Tuning a minibinder against a MEDS domain

Our target was a MEDS domain-containing protein from Steroidobacter denitrificans. The site combined a strand, a neighboring loop and helical surfaces, and our starting point was a helical minibinder of 63 residues.

Target sequence: MIRQTITYGFELMNSAHAAHFAQFFETDEALIEAACSYLRDAIDANCTGVALTTMQHRERIETRLNSMGLAPAALAAAYRYITLDAHRALDSFMIDGCPDRQRFHHSMGQLIRQAAARGQPVCVFSEVVPLLAAAGRRRCAVEVEDLWNELTRLYSFTLCCAYPLATFENDENTRARLCALHQPGVQSCI

Starting binder: SREEKREAAKDRVDFLLLQHGAEGAEEQADKNLDYLADNGDFSKEEIAELFKERLAEYKEENA

Modelled complex:
């Protein structure tokens, strides 16, 4: 009984922490709402929530989290909510217009390790790859999703990559490649 | 081990630099010294020394 209960709980936690999926949104408003729901659910489950978003979206997310009765500043002080600007993240690993594998592992691995410092599950909501796709850097977007998958094999965390749906207008091949790099499941929340 | 704890503290300082840049990390230093000391990993003096050392290196690398 006790041995089975401990093993089952550990497997559930590992399964929940090592997932990489994509979600597609028709509007910024839908993206902000999904980010807030994702982060609230993580915090309610005593996970550490990570917002890897643009500054503009972070401001809207935090405004809404406050209106939902969460206190982002207090959560950040308790290391239950962590932010990193998506453009700063890109700057940390992009060299000459291409993602550098060693820099990616260094900076994004550092983000995950710091988020895991409380010893609780880590849940990441990210716009990093979507920003590359939206800028027309679609091959780089695929490469970085591959790099995220390398990290999921090294660390336990859940990653949601949030894509504007318009990113793939008339580019079904790129959308299919990016989807194939993610686990099936929650890939659309429009 | 103490070596593992020292590497963890350096990793925390490097993350603050990634998050905030040199000036922003200095503004966050006191909060992070207290947090690490409250968790019993390091004395405040040890953490402050690591912060000072790493920040000086960062500024030279990015001068």
């Amino acid at each position: 009984m006790i041995r089975q209960t401990i093993t089952y709980g550990f497997e559930l936690m590992n399964s929940a922490h090592a997932a990489h999926f994509a979600q597609f949104f028709e509007t910024d408003e839908a993206l902000i709402e999904a980010a807030c729901s994702y982060l609230r659910d993580a915090i309610d489950a005593n996970c550490t929530g990570v917002a890897l978003t643009t500054m503009q979206h972070r401001e809207r997310i935090e405004t809404r989290l406050n209106s939902m009765g969460l206190a982002p500043a207090a959560l950040a002080a308790a290391y239950r909510y962590i932010t990193l600007d998506a453009h700063r993240a890109l700057d940390s690993f992009m060299i000459d217009g291409c993602p550098d594998r060693q820099r990616f592992h260094h900076s994004m691995g550092q983000l995950i390790r710091q988020a895991a410092a409380r010893g609780q599950p880590v849940c990441v909501f990210s716009e990093v790859v979507p920003l590359l796709a939206a800028a027309g850097r679609r091959r780089c977007a695929v490469e970085v999703e591959d790099l995220w998958n390398e990290l999921t094999r090294l660390y336990s965390f859940t990653l949601c990559c949030a894509y504007p749906l318009a990113t793939f207008e008339n580019d079904e091949n790129t959308r299919a490649r990016l989807c194939a790099l993610h686990q099936p499941g929650v890939q659309s929340c429009i | 081990s103490r070596e593992e704890k020292r590497e963890a503290a350096k990793d925390r300082v490097d993350f603050l630099l990634l998050q905030h840049g040199a000036e922003g990390a200095e503004e966050q230093a006191d909060k992070n010294l207290d947090y690490l000391a409250d968790n019993g990993d390091f004395s405040k003096e040890e953490i402050a020394e690591l912060f000072k050392e790493r920040l000086a290196e960062y500024k030279e690398e990015n001068a």

None of these binders was made or assayed, so every structure and outcome here is a computed prediction. Mutations always refer to the binder, and each mutant was compared with the parent, the best design up to that point.

1. We began with R12K/Q19Y. Arg12 had hydrogen-bonded to target Tyr79 and lain against it and Gln114, while Gln19 bonded to the backbone of target Thr83. The pair was predicted to be strongly deleterious, leaving no reliable binding mode. Lysine lacks arginine's flat guanidinium and tyrosine lacks glutamine's amide, so either loss might have mattered.

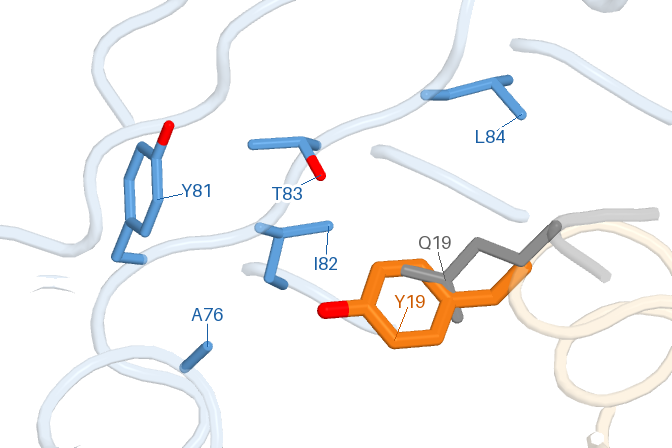
Q19Y beside target Tyr81, Ile82, Thr83 and Leu84, with the old side chain gray, the new one orange and target residues blue. Throughout, dashed lines are the polar contacts of just the one model drawn; a bond that most other predictions lack is treated as absent in the text.

2. Next came L18F/H20Y/N32L/Y35L. Leu18 had rested on target Leu84, its backbone bonded to Arg88. His20 grazed that arginine, Asn32 had no lasting partner, and Tyr35 leaned on target Tyr79. This mutant was predicted to be beneficial and became the parent. Phe18 reached across target Leu84, Ser92, Ser107 and Met108, whereas Tyr20 and Leu35 made only glancing contact and Leu32 none that persisted. Fuller packing by the phenyl ring plausibly helped offset the loss of binder Asp11's bonds to target Gln110, Arg113 and Gln114, though no mutation was isolated.

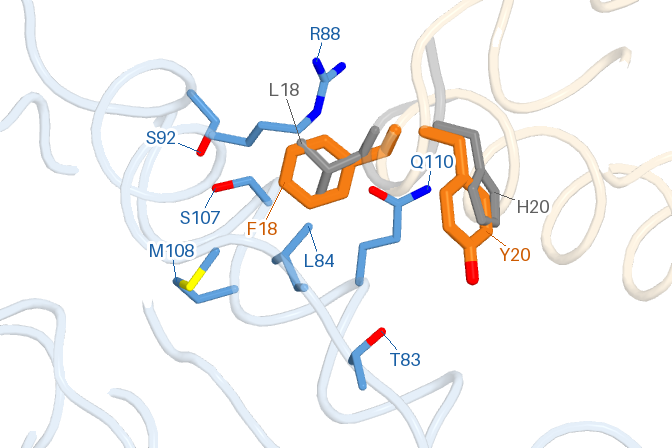
L18F and H20Y with target Leu84, Arg88, Ser92, Ser107 and Met108.

3. In R12E/D14S/Q19Y/L35R, Arg12 had lain against target Tyr79 and Gln19 had bonded to target Thr83 and Arg88. Asp14 and Leu35 merely brushed target Gln110 and Ala77, respectively. The predicted effect was severely deleterious, with no dependable placement. Losing Arg12 or Gln19 again seemed the likeliest cause.

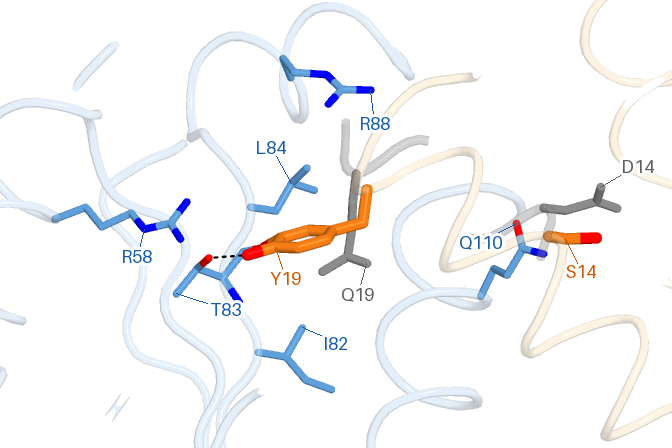
Q19Y and D14S near target Thr83, Leu84, Arg88 and Gln110.

4. F18I/Q19E/G21I replaced the ring on target Leu84 and Met108, the amide bonded to target Thr83, and a loop glycine skimming target Arg88. It was predicted to be highly deleterious, and the complex became uncertain. Glutamate's side chain cannot normally donate a hydrogen bond, and isoleucine is shorter than phenylalanine; either could have contributed.

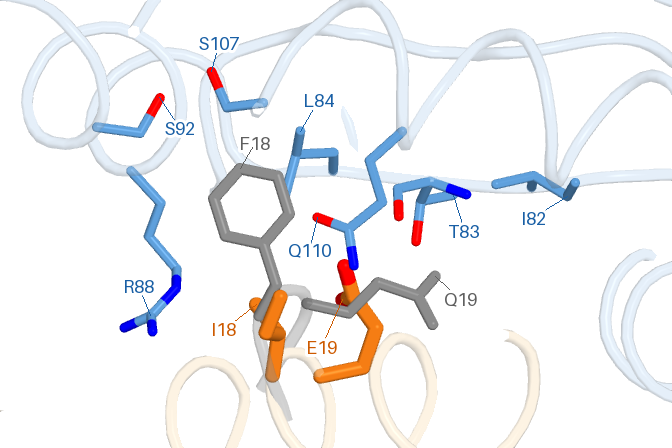
F18I and Q19E overlaid on the parent's pose, by target Thr83, Leu84, Arg88 and Ser107.

5. Before D14E/F15V, Asp14 had only skimmed target Gln110, while Phe15 nestled among target Ile82, Gln110, Leu111 and Gln114. These mutations were predicted to be very deleterious, and no convincing complex emerged. Since the acid was conserved, the likelier explanation was that valine left this partly hydrophobic pocket underfilled.

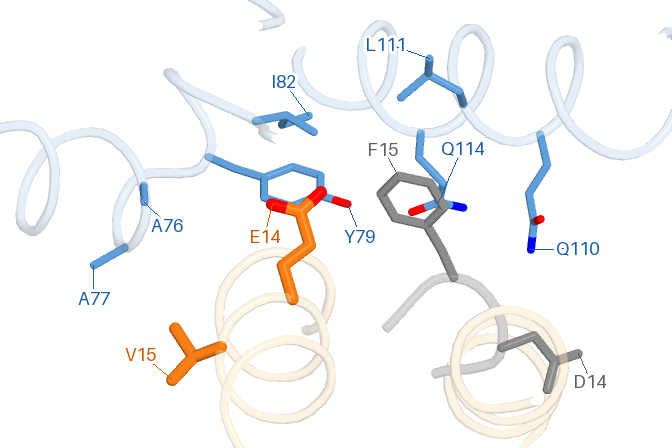
F15V and D14E overlaid on the parent's pose, by target Ile82, Gln110, Leu111 and Gln114.

6. A29L/L35A lay in the binder's second helix, where Ala29 had no stable partner and Leu35 grazed target Ala77. The change was predicted to be beneficial and was carried forward. Leu29 stayed off the target, and Ala35 still only brushed target Ala77. The contacts did not explain the gain.

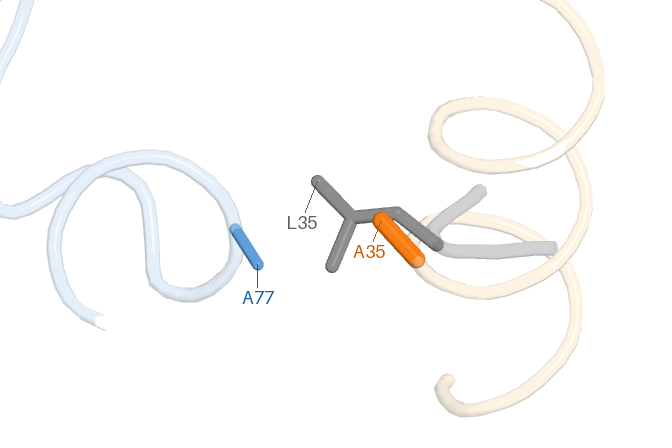
L35A next to target Ala77.

7. R12Q/G21W exchanged the arginine on target Tyr79 and the glycine near target Arg88. The prediction was sharply deleterious, with the binder's position unresolved. Glutamine may have been a poor substitute against the aromatic ring, or tryptophan may have strained a loop suited to glycine.

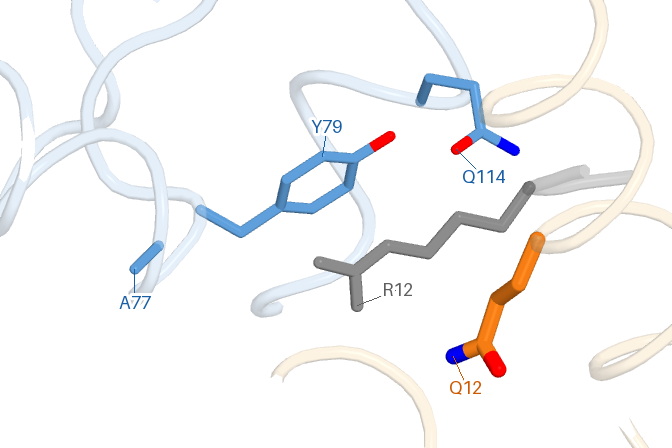
R12Q overlaid on the parent's pose, near target Ala77, Tyr79 and Gln114.

8. With R12Y/D14A/L17R/A35I, the substantial contact at stake was Arg12 on target Tyr79. Asp14, Leu17 and Ala35 lightly touched target Gln110, Arg88 and Ala77, respectively. This set was predicted to be strongly deleterious and gave no trustworthy complex. Besides the loss of Arg12, repulsion between the new Arg17 and target Arg88 was a possible cause.

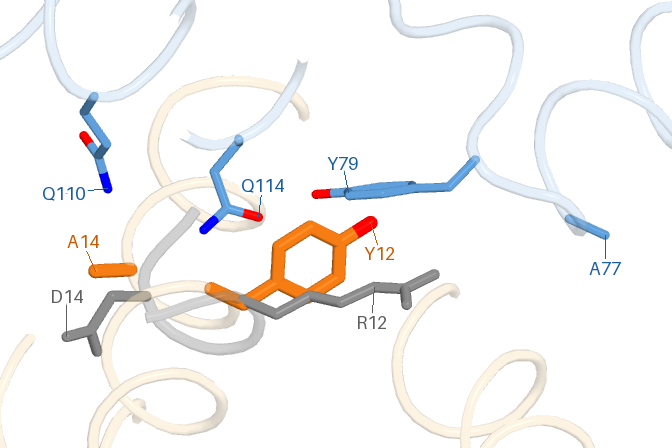
R12Y and D14A overlaid on the parent's pose, near target Tyr79, Gln110 and Gln114.

9. D11N/A48L/E57K altered Asp11, by then only grazing target Gln110 and Gln114, and two third-helix residues without persistent target contacts. It was predicted to be beneficial, giving a new parent. Asn11 just brushed target Gln114, and Leu48 and Lys57 found no steady partner. Reduced negative charge or better helix packing might have helped, but the interface offered no clear reason.

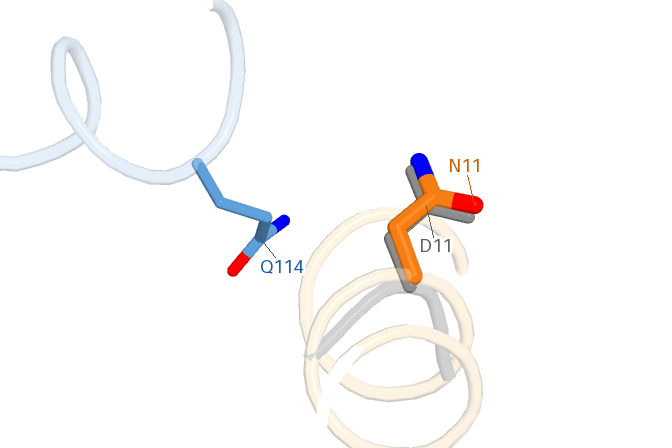
D11N beside target Gln114.

10. R12E/F18V/Q19E/Y20S changed Arg12 on target Tyr79, Phe18 on the patch around target Leu84, Gln19 at target Thr83, and Tyr20 at the fringe of target Thr83 and Arg88. The combination was predicted to be severely deleterious, with no credible binding mode. Several anchors had probably gone at once, so none could be singled out.

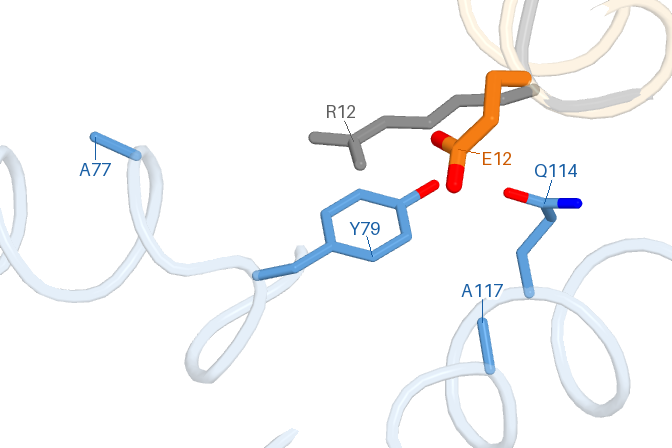
R12E overlaid on the parent's pose, near target Ala77, Tyr79 and Gln114.

11. In N11D/A35Y/D38E, Asn11 had skimmed target Gln114, while Ala35 and Asp38 had no lasting contacts in this parent. The mutant was predicted to be deleterious. Tyr35 settled on target Ala78 and Tyr79, Asp11 grazed target Gln110 and Gln114, and Glu38 had no stable partner. The added packing did not yield a better design, perhaps because the ring or the restored charge carried a cost.

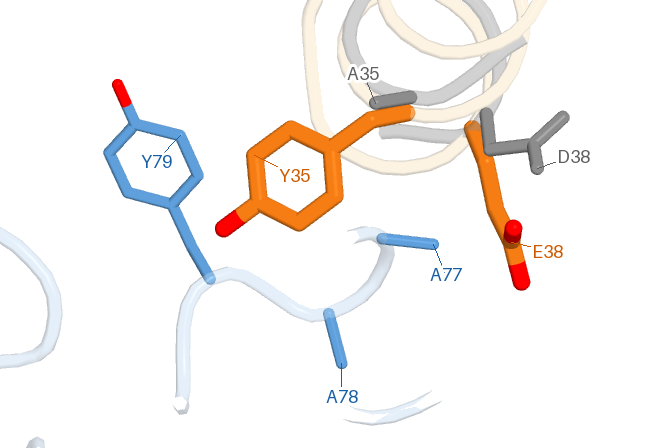
A35Y and D38E with target Ala77, Ala78 and Tyr79.

12. D14A/F15W/F18D/Y58L involved the peripheral Asp14, the phenylalanines on target Ile82 and Leu84, and binder Tyr58, which now hydrogen-bonded to target Arg88. Its predicted effect was highly deleterious, and the docking was unreliable. Aspartate would have put charge on a largely nonpolar patch, tryptophan may have crowded its pocket, and leucine could not replace the tyrosine hydroxyl.

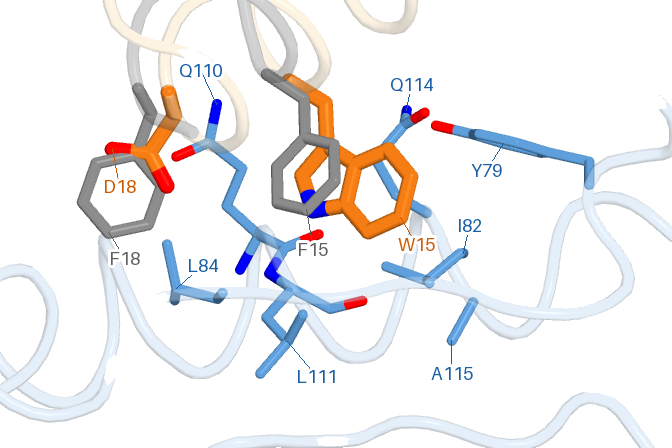
F15W and F18D overlaid on the parent's pose, by target Ile82, Leu84, Leu111 and Gln114.

13. N11R/F15I/Q19H/Y20F replaced the lightly engaged Asn11 and Tyr20, along with Phe15 against target Ile82 and Leu111 and Gln19 at target Thr83. It was predicted to be very deleterious, without a well-defined complex. Isoleucine, like valine, may have lacked the ring's reach, and histidine may have missed the amide's bonding geometry.

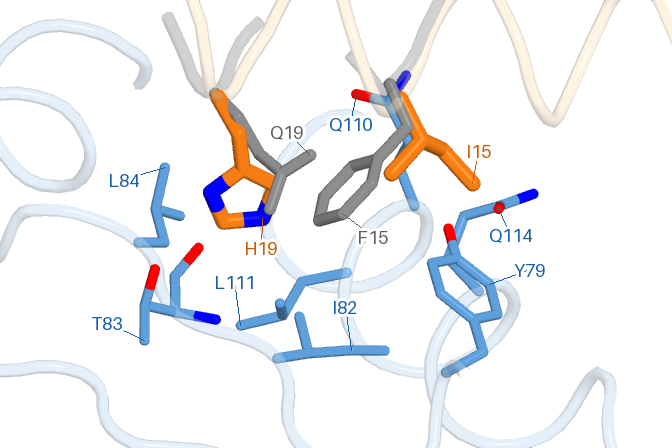
F15I and Q19H overlaid on the parent's pose, by target Ile82, Thr83, Leu111 and Gln114.

14. N11D/F18L/Y20H/L48A restored starting residues. Phe18 had spanned target Leu84, Ser92, Ser107, Met108 and Gln110; Asn11 and Tyr20 touched the target lightly, and Leu48 had no steady contact. The reversion was predicted to be deleterious. Asp11 regained hydrogen bonds to target Gln110 and Gln114 and a salt bridge to Arg113, and binder Arg12 again met target Gln114. Leu18, however, packed only against target Leu84 and Ser107. This suggested that broad packing was worth more than those polar bonds, although the other reversions could have contributed.

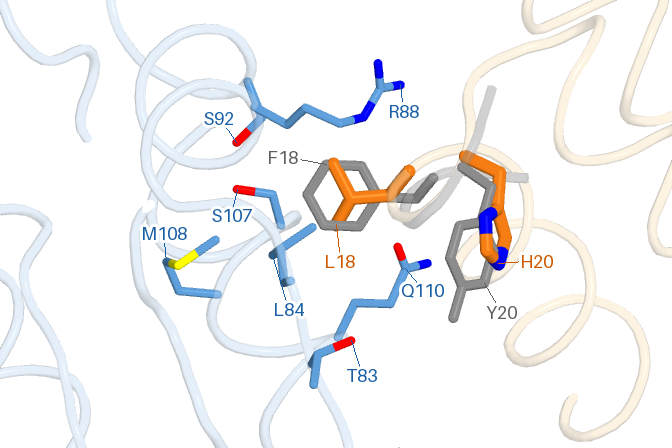
F18L and Y20H with target Leu84, Arg88, Ser92, Ser107 and Met108.

15. A9M/A35Y enlarged two alanines, neither in sustained contact with the target. This was predicted to be strongly deleterious. Met9 stayed off the target, Tyr35 lay on target Ala73, Ala74 and Ala77, and binder Arg12 bonded to the backbone of target Ala76 and Ala77. Meanwhile Phe15 lost target Gln110 and Phe18 lost target Ser92. The added bulk may have shifted the binder away from its better fit.

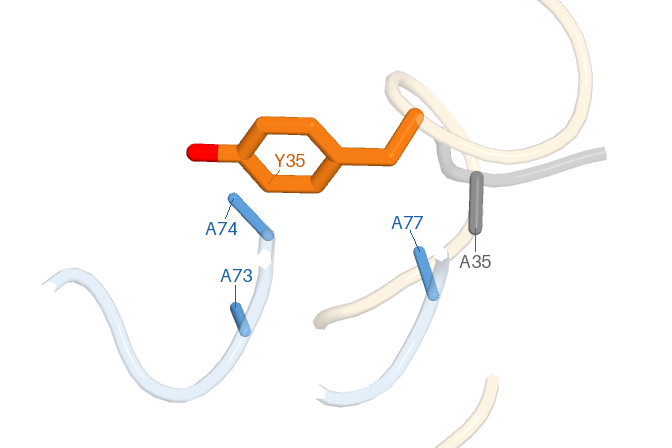
A35Y by target Ala73, Ala74 and Ala77, with the parent overlaid on the new pose.

16. In D14Y/Q19R/Y20F, Asp14 and Tyr20 had sat at the interface's edge, while Gln19 bonded to target Thr83 and Arg88. The mutant was predicted to be severely deleterious, and no reliable arrangement was found. Arginine can donate hydrogen bonds, but its length and charge may have suited this spot poorly; the new Tyr14 could also have interfered.

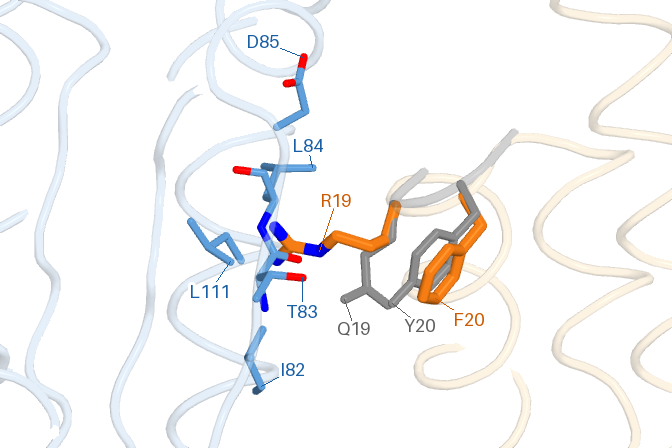
Q19R and Y20F overlaid on the parent's pose, near target Ile82, Thr83, Leu84 and Asp85.

The best design was therefore mutant 9, carrying D11N/L18F/H20Y/A29L/N32L/Y35A/A48L/E57K relative to the start. It was predicted to be a large improvement, with a confidently modelled interface.

Final binder: SREEKREAAKNRVDFLLFQYGAEGAEEQLDKLLDALADNGDFSKEEILELFKERLAKYKEENA

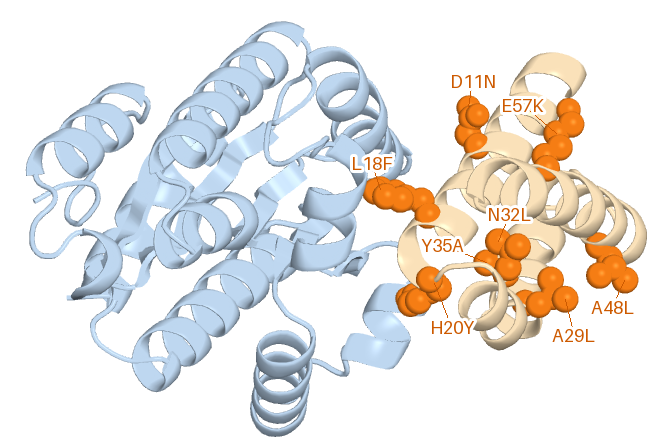
The final complex, with the target pale blue, the binder pale orange and side chains differing from the start as orange spheres.

So what did this target want? The predictions favored two phenyl rings on the binder's first helix: Phe15 against target Ile82, Gln110, Leu111 and Gln114, and Phe18 across target Leu84, Ser92, Ser107 and Met108. Flanking them were binder Arg12, lying on target Tyr79, and binder Gln19, whose neutral amide bonded to the backbone of target Thr83. The main chain at binder positions 18 and 19 and the binder's Tyr58 also hydrogen-bonded to target Arg88.

The predictions argued against replacing Arg12, Phe15 or Gln19, shrinking Phe18, or putting bulk at Gly21. They also leaned toward a small residue at binder position 35 and a neutral one at 11. Because mutations always came in groups, these preferences remained inferences, but extra contacts at the rim were no guarantee of better predicted binding.